# Fitting a minibinder to a Methanobrevibacter HIRAN domain protein

The surface covered on this target, a HIRAN domain-containing protein from Methanobrevibacter, has three main parts: a loop bearing two tyrosines beside a strand tryptophan, a histidine and tyrosine on a helix, and a pair of loop arginines. A 78-residue minibinder lays its second and third helices across them.

Target sequence: MANIEKIPTEIGKYIGYIHNGGEVEPFISDIYLISLPVAGLHYYIDDDFLDNVKRDDQLKFYREKNNPRDEHAILVRYDGVKVGYIPRNSNKILSNLMDGGKEIYGIVSNVSDYGAYKTIWFKVFLRE

Starting binder: MTIEEYLEQFKEYLAELEKFEGNPEAEPAIKFIKHVIKGFEELIEKGDESKAEEFEFVQEDDAEDAYEALEELREAAQ

Folding the sequences together gives this model.
Amino acid sequence: MANIEKIPTEIGKYIGYIHNGGEVEPFISDIYLISLPVAGLHYYIDDDFLDNVKRDDQLKFYREKNNPRDEHAILVRYDGVKVGYIPRNSNKILSNLMDGGKEIYGIVSNVSDYGAYKTIWFKVFLRE
Amino acid sequence: MTIEEYLEQFKEYLAELEKFEGNPEAEPAIKFIKHVIKGFEELIEKGDESKAEEFEFVQEDDAEDAYEALEELREAAQ
């Protein structure tokens, strides 16, 4: 049994295989963390833009450390366009991960179609 | 805060933002909060708890965005 692999402590897991050439290379799979909607979407984009957003498209996150109104702010971009933020009620742990050097990203689940109020739902993954 | 209490707060913010009507920098904020109000009114009318989750996740953020836009307009008017 290999005993120098990293063992995941979260819902994700490492699948380690010790390479018999003297090097340990853990297999790291992306870890699902949470599903969230984009906050503030209607301030930044209109409904025409939302027609471009498809299931499984990637969202990128940018830590906004200089935001004077939310020290944990995480900006969300789709195809280089700002579409909003990760909701305040859910951003503290995610911002701490990013500040600790971890990479996280989003994958679109769906665009909600509820009358005039729409947003993008996405899954957050940790890349380690 | 309840959805109805947030709706009341959004309407108060709209009334304050409309005092800046005619200022082109106020238009995006006015359009935004009208959109939010319409969404909340539709949610309340339909009474669909399964759809309330989307609003509950983001309603505090929407309120903060409206307040921040209003504050910026007040500062610019000084």

Binder helix 2 meets the target's His42 and Tyr43, helix 3 reaches its Trp121, Arg69 and Arg88, and both touch its loop from Tyr114 to Tyr117. Every structure and outcome here is a computational prediction, and no binding has been measured. Each trial mutates the working design, meaning the best binder so far.

## Trial 1: Val36Tyr

Binder Val36, on helix 2, rests against target Tyr117. With tyrosine in its place, computed binding goes down sharply, and the binder can no longer be placed reliably. The space probably cannot hold a large ring.

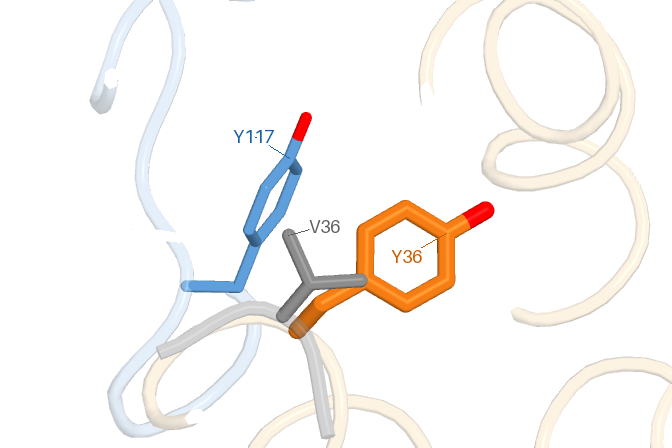
Val36Tyr beside target Tyr117, with the old side chain gray, the new one orange and the target blue. Only one of the repeated predictions is pictured each time, with dashes for its possible hydrogen bonds; the text goes by what most predictions agree on, which may be fewer bonds.

## Trial 2: Glu54Lys

On helix 3, Glu54 hydrogen bonds to target Ser112 and Trp121. Reversing its charge is expected to reduce affinity. Lysine still touches target Trp121 but bonds to Tyr114 instead, and binder Phe57 loses contact with the tryptophan. Disturbed packing around that ring may be the cost.

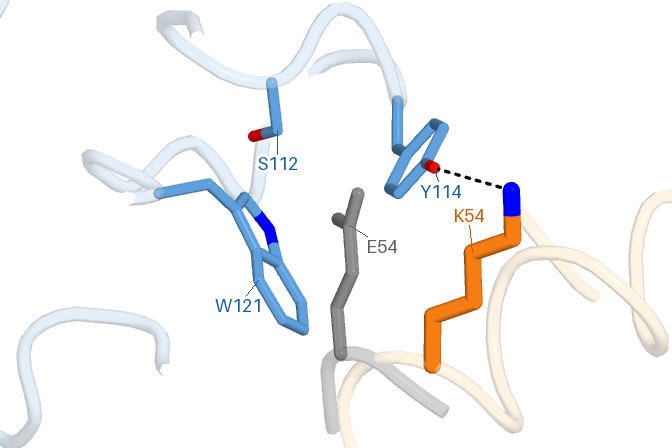
Glu54Lys with target Ser112, Tyr114 and Trp121.

## Trial 3: Phe32Val

Phe32, on helix 2, lies against target His42 and Tyr43. The valine version is predicted to bind far better and becomes the working design.

Valine keeps both contacts, while binder Pro28, Val58 and Asp62 gain packing against target Tyr43, Trp121 and Tyr117, respectively. Removing the bulky ring plausibly lets both helices settle closer.

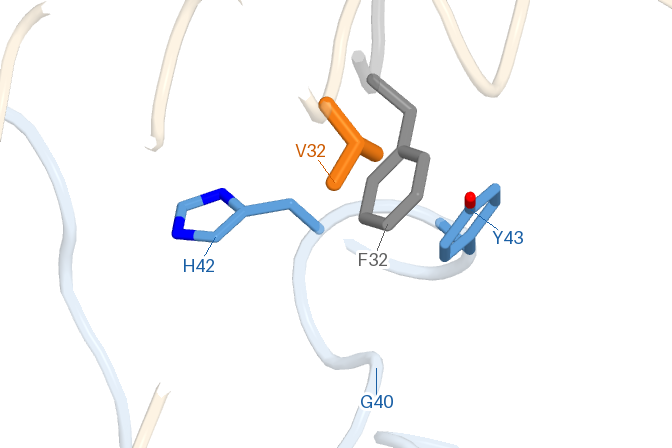
Phe32Val with target Gly40, His42 and Tyr43.

## Trial 4: Val32Leu

The new Val32, touching target His42 and Tyr43, grows by one carbon to leucine. The calculation disfavors this, so valine stays. Leucine reaches only the tyrosine, and binder Asp65 loses its own contact with that ring. Although backbone hydrogen bonds appear elsewhere, a compact side chain seems to fit better than leucine or phenylalanine.

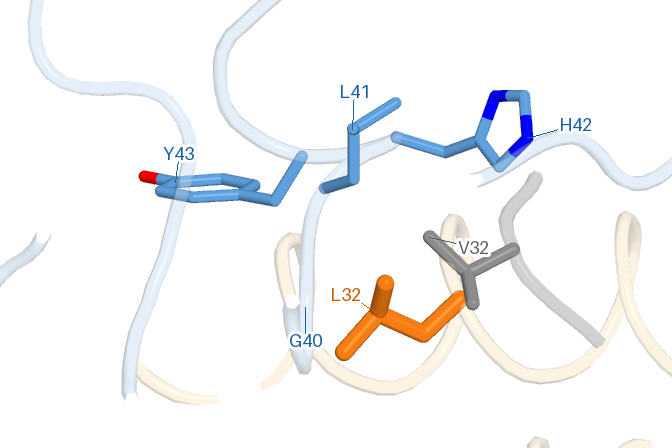
Val32Leu against target residues Gly40 to Tyr43.

## Trial 5: Glu54Leu

In the working design, Glu54 both touches and hydrogen bonds to target Tyr114 and Trp121. Leucine is strongly disfavored by the calculation, which finds no dependable arrangement of the complex. These aromatic neighbors apparently need a polar partner: lysine can still form a hydrogen bond, whereas leucine's side chain cannot.

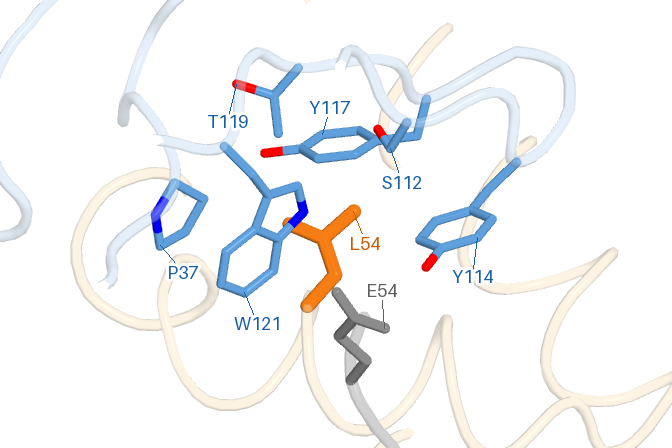
Glu54Leu among target residues including Ser112, Tyr114 and Trp121.

## Trial 6: Glu42Met

Binder Glu42, on helix 2, touches target Gly115 and hydrogen bonds to the backbone of Ala116. Methionine is expected to reduce affinity greatly. It keeps the glycine contact without the bond, and binder Val32, Lys51 and Asp65 each lose an interaction. The glutamate may help position this version of the binder on the loop.

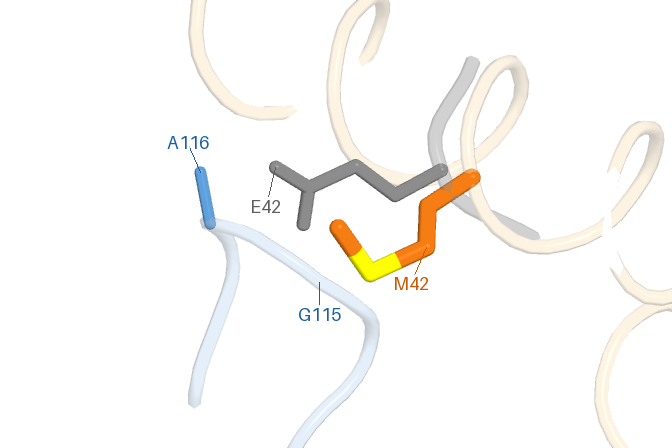
Glu42Met beside target Gly115 and Ala116.

## Trial 7: Val36Met, Phe57Glu and Val58Ile

Binder Val36 touches target Tyr117. On helix 3, Phe57 and Val58 both cover target Pro37 and Trp121, and the valine also meets both loop tyrosines. With all three mutated, computed binding goes down.

Met36 keeps its tyrosine contact, Ile58 trades target Tyr114 for Thr119, and Glu57 finds no lasting partner. Losing the phenylalanine's hydrophobic cover is a plausible cause, though the effects cannot be separated.

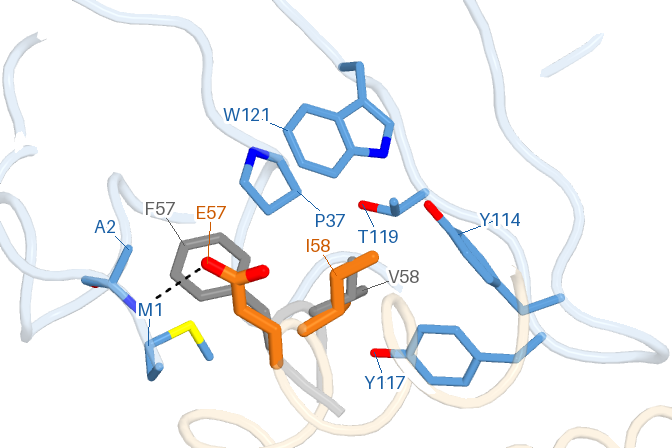
Val58Ile and Phe57Glu with target residues including Pro37, Tyr117, Thr119 and Trp121.

## Trial 8: Asp65Gln

Asp65, on helix 3, touches target Tyr43 and forms a salt bridge with Arg88. The glutamine variant is predicted to bind worse. Its neutral amide lies against the arginine but leaves the tyrosine, and the missing charge pair probably matters.

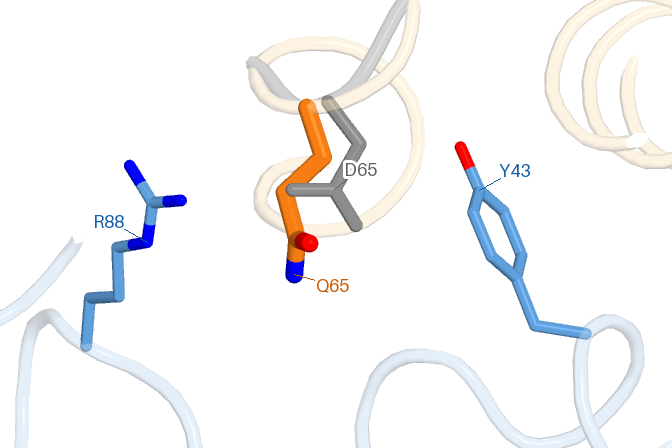
Asp65Gln with target Tyr43 and Arg88.

## Trial 9: Val32Gly, Lys51Glu and Asp61Tyr

Binder Val32 meets target His42 and Tyr43. On helix 3, Lys51 touches target Tyr114 and bonds to the Asp113 backbone. Binder Asp61 nestles against target Ala39 and Pro87, holding Arg88 by a salt bridge and a backbone hydrogen bond.

Computed binding falls steeply when all three change, and no trustworthy complex emerges. Glycine's flexibility, the charge reversal or tyrosine's bulk could each contribute.

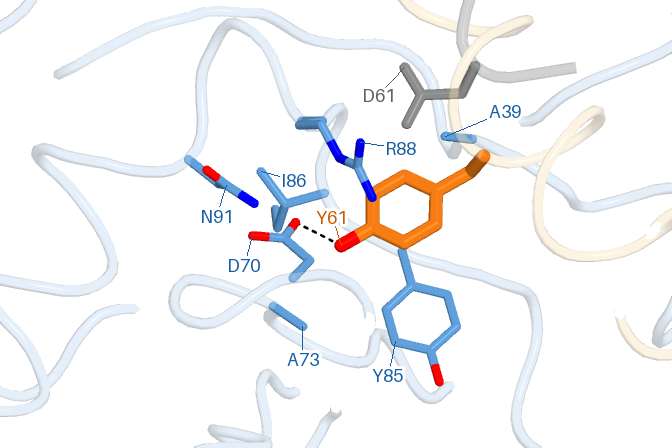
Asp61Tyr among target residues including Ala39, Tyr85 and Arg88.

## Trial 10: His35Lys

His35, on helix 2, contacts target His42 and Tyr117. Lysine is expected to enhance affinity and joins the working design.

It keeps the His42 contact, forms a salt bridge with target Asp47 and bonds to the Ala116 backbone. Binder Lys31 also gains a bond to the target's His42 backbone. A long, flexible, positive side chain likely reaches these polar partners more easily.

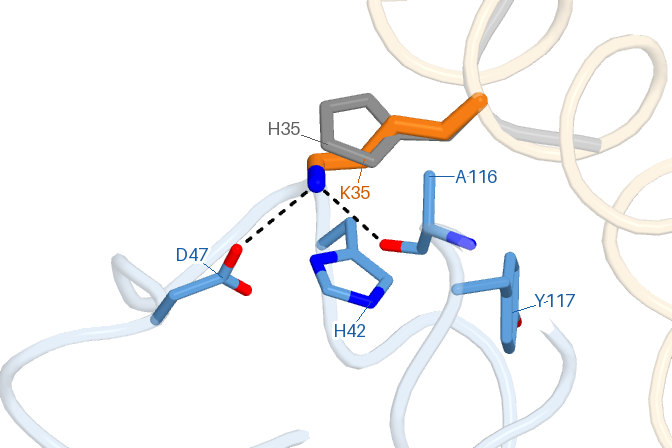
His35Lys with target His42, Asp47, Ala116 and Tyr117.

## Trial 11: Asp62His

Asp62, on helix 3, touches and hydrogen bonds to target Tyr117. With histidine, the design is predicted to bind much worse. The bond survives and a contact with target Tyr43 appears, so the residue's own contacts do not explain the drop. The ring may displace neighbors, since binder Val58 loses target Tyr117 and binder Phe57 loses target Asn89.

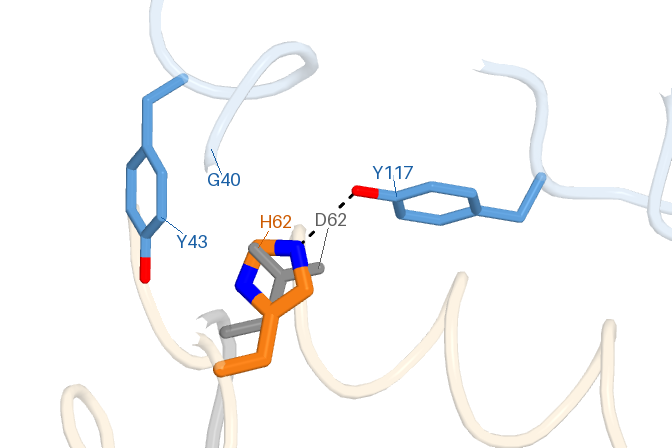
Asp62His with target Gly40, Tyr43 and Tyr117.

## Trial 12: Asp65Glu

Binder Asp65, still against target Tyr43 and paired with Arg88, lengthens to glutamate. Computed binding is essentially unchanged, and aspartate stays. Glutamate keeps both interactions and adds a salt bridge to target Arg69, while contacts slip elsewhere. Set beside glutamine, this suggests that charge matters more than length.

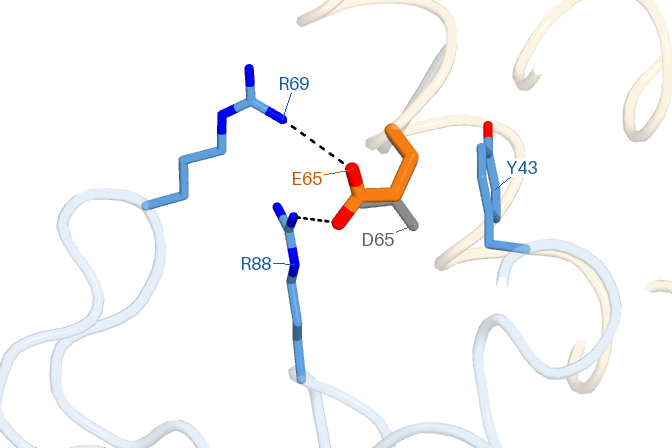
Asp65Glu with target Tyr43, Arg69 and Arg88.

## Trial 13: Ala29His, Gly39Ser and Gln59Thr

On helix 2, Ala29 only grazes target Tyr43, and Gly39 brushes the target loop from Tyr114 to Ala116. Gln59, on helix 3, has no consistent partner. The combination is favored by the calculation, and all three mutations are carried forward.

His29 touches and hydrogen bonds to target Tyr43. Ser39 bonds to the target backbone at Tyr114, Ala116 and Tyr117, and Thr59 leans against target Tyr117. Each seems to fill underused space, but none can be credited alone.

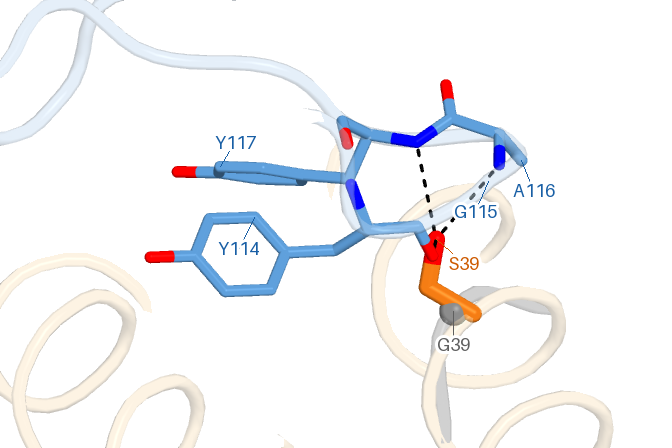
Gly39Ser beside the target loop from Tyr114 to Tyr117.

## Trial 14: Glu64Ile

Glu64, on helix 3, lies along target Arg88 and forms a salt bridge with it. Isoleucine leaves predicted affinity about level and is not adopted. It retains contact without the charge pair, perhaps because other binder acids already serve this arginine.

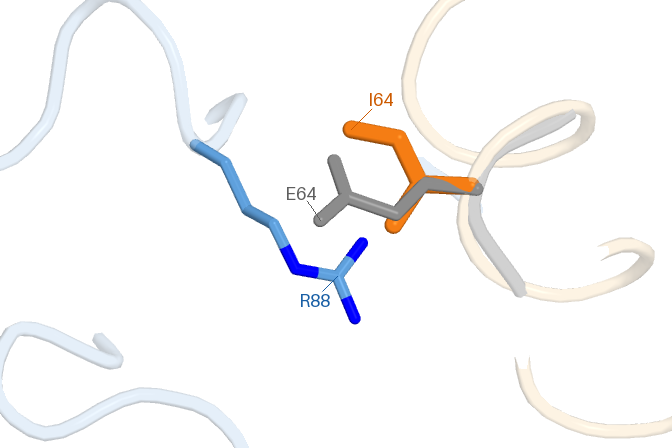
Glu64Ile beside target Arg88.

## Trial 15: Glu42Thr, Lys51Leu and Phe55Val

Binder Glu42 now only skims the tyrosine loop. Binder Lys51 bonds to the target's Asp113 backbone and touches Tyr114, while Phe55, on helix 3, spans target Tyr114 and Tyr117. Together, the mutations are expected to reduce affinity.

Thr42 and Leu51 make no persistent contact, Val55 keeps only target Tyr114, and binder Leu43 loses that same ring. A looser grip on the loop is the likely shared cause.

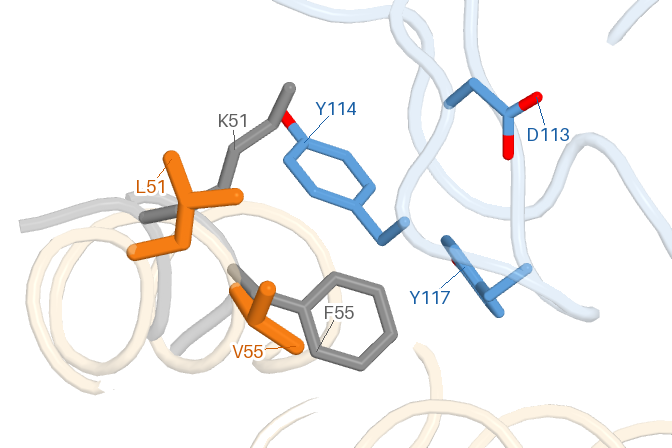
Phe55Val and Lys51Leu with target Asp113, Tyr114 and Tyr117.

## Trial 16: Glu64Gln

Binder Glu64, paired with target Arg88, becomes its neutral counterpart. The calculation shows no real preference, so glutamate remains. Like isoleucine, glutamine touches the arginine without a salt bridge, again suggesting that this pair is dispensable.

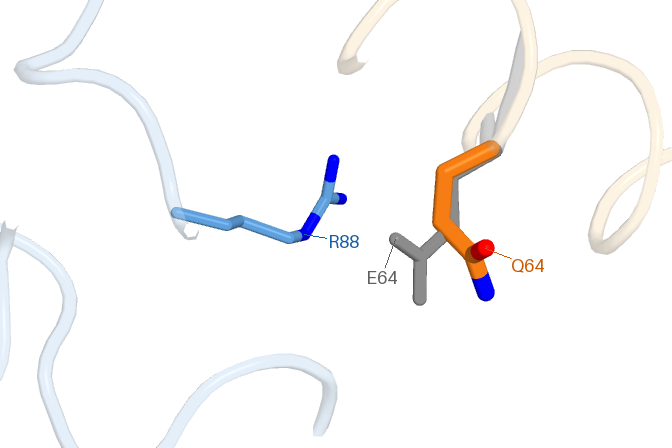
Glu64Gln beside target Arg88.

## Trial 17: Glu72Ser

Near the end of helix 3, Glu72 forms a salt bridge with target Arg69. Computed binding holds roughly steady with serine, and the working design stays as it is. Serine has no stable target contact, but a bridge at the rim, competing with water, probably adds little.

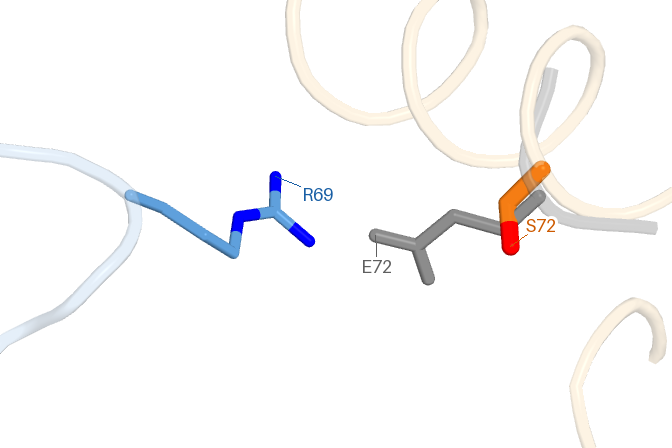
Glu72Ser near target Arg69.

## The final design

The best design comes from trial 13 and carries Ala29His, Phe32Val, His35Lys, Gly39Ser and Gln59Thr. It is predicted to bind far better than the start, with a confidently modelled interface.

Final binder: MTIEEYLEQFKEYLAELEKFEGNPEAEPHIKVIKKVIKSFEELIEKGDESKAEEFEFVTEDDAEDAYEALEELREAAQ

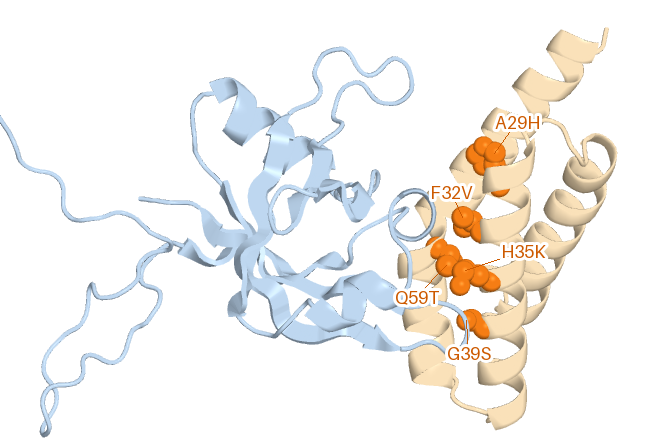
The final complex, with the target pale blue, the binder pale orange and side chains changed from the start as orange spheres.

## What this target wants

Against target His42 and Tyr43, the predictions favor a compact valine at binder position 32 over leucine or phenylalanine. They also favor lysine at 35, whose backbone bond to target Ala116 persists in the final model although its salt bridge does not. Binder His29, Ser39 and Thr59 are favored as a set.

Around the target's tyrosine loop and Trp121, the predictions favor hydrogen-bonding acids at binder positions 54 and 62, and at 42 at least while it reaches the loop's backbone. Binder Phe55, Phe57 and Val58 supply hydrophobic cover, though they are tested only in combinations. The changes to avoid are tyrosine at 36, histidine at 62, methionine at 42, and leucine or lysine at 54.

At the target's arginines, the calculation prefers a negative charge at binder position 65, from either aspartate or glutamate. Binder Asp61 is closely engaged but never tested alone, while the charges at 64 and 72 can each be removed at little predicted cost.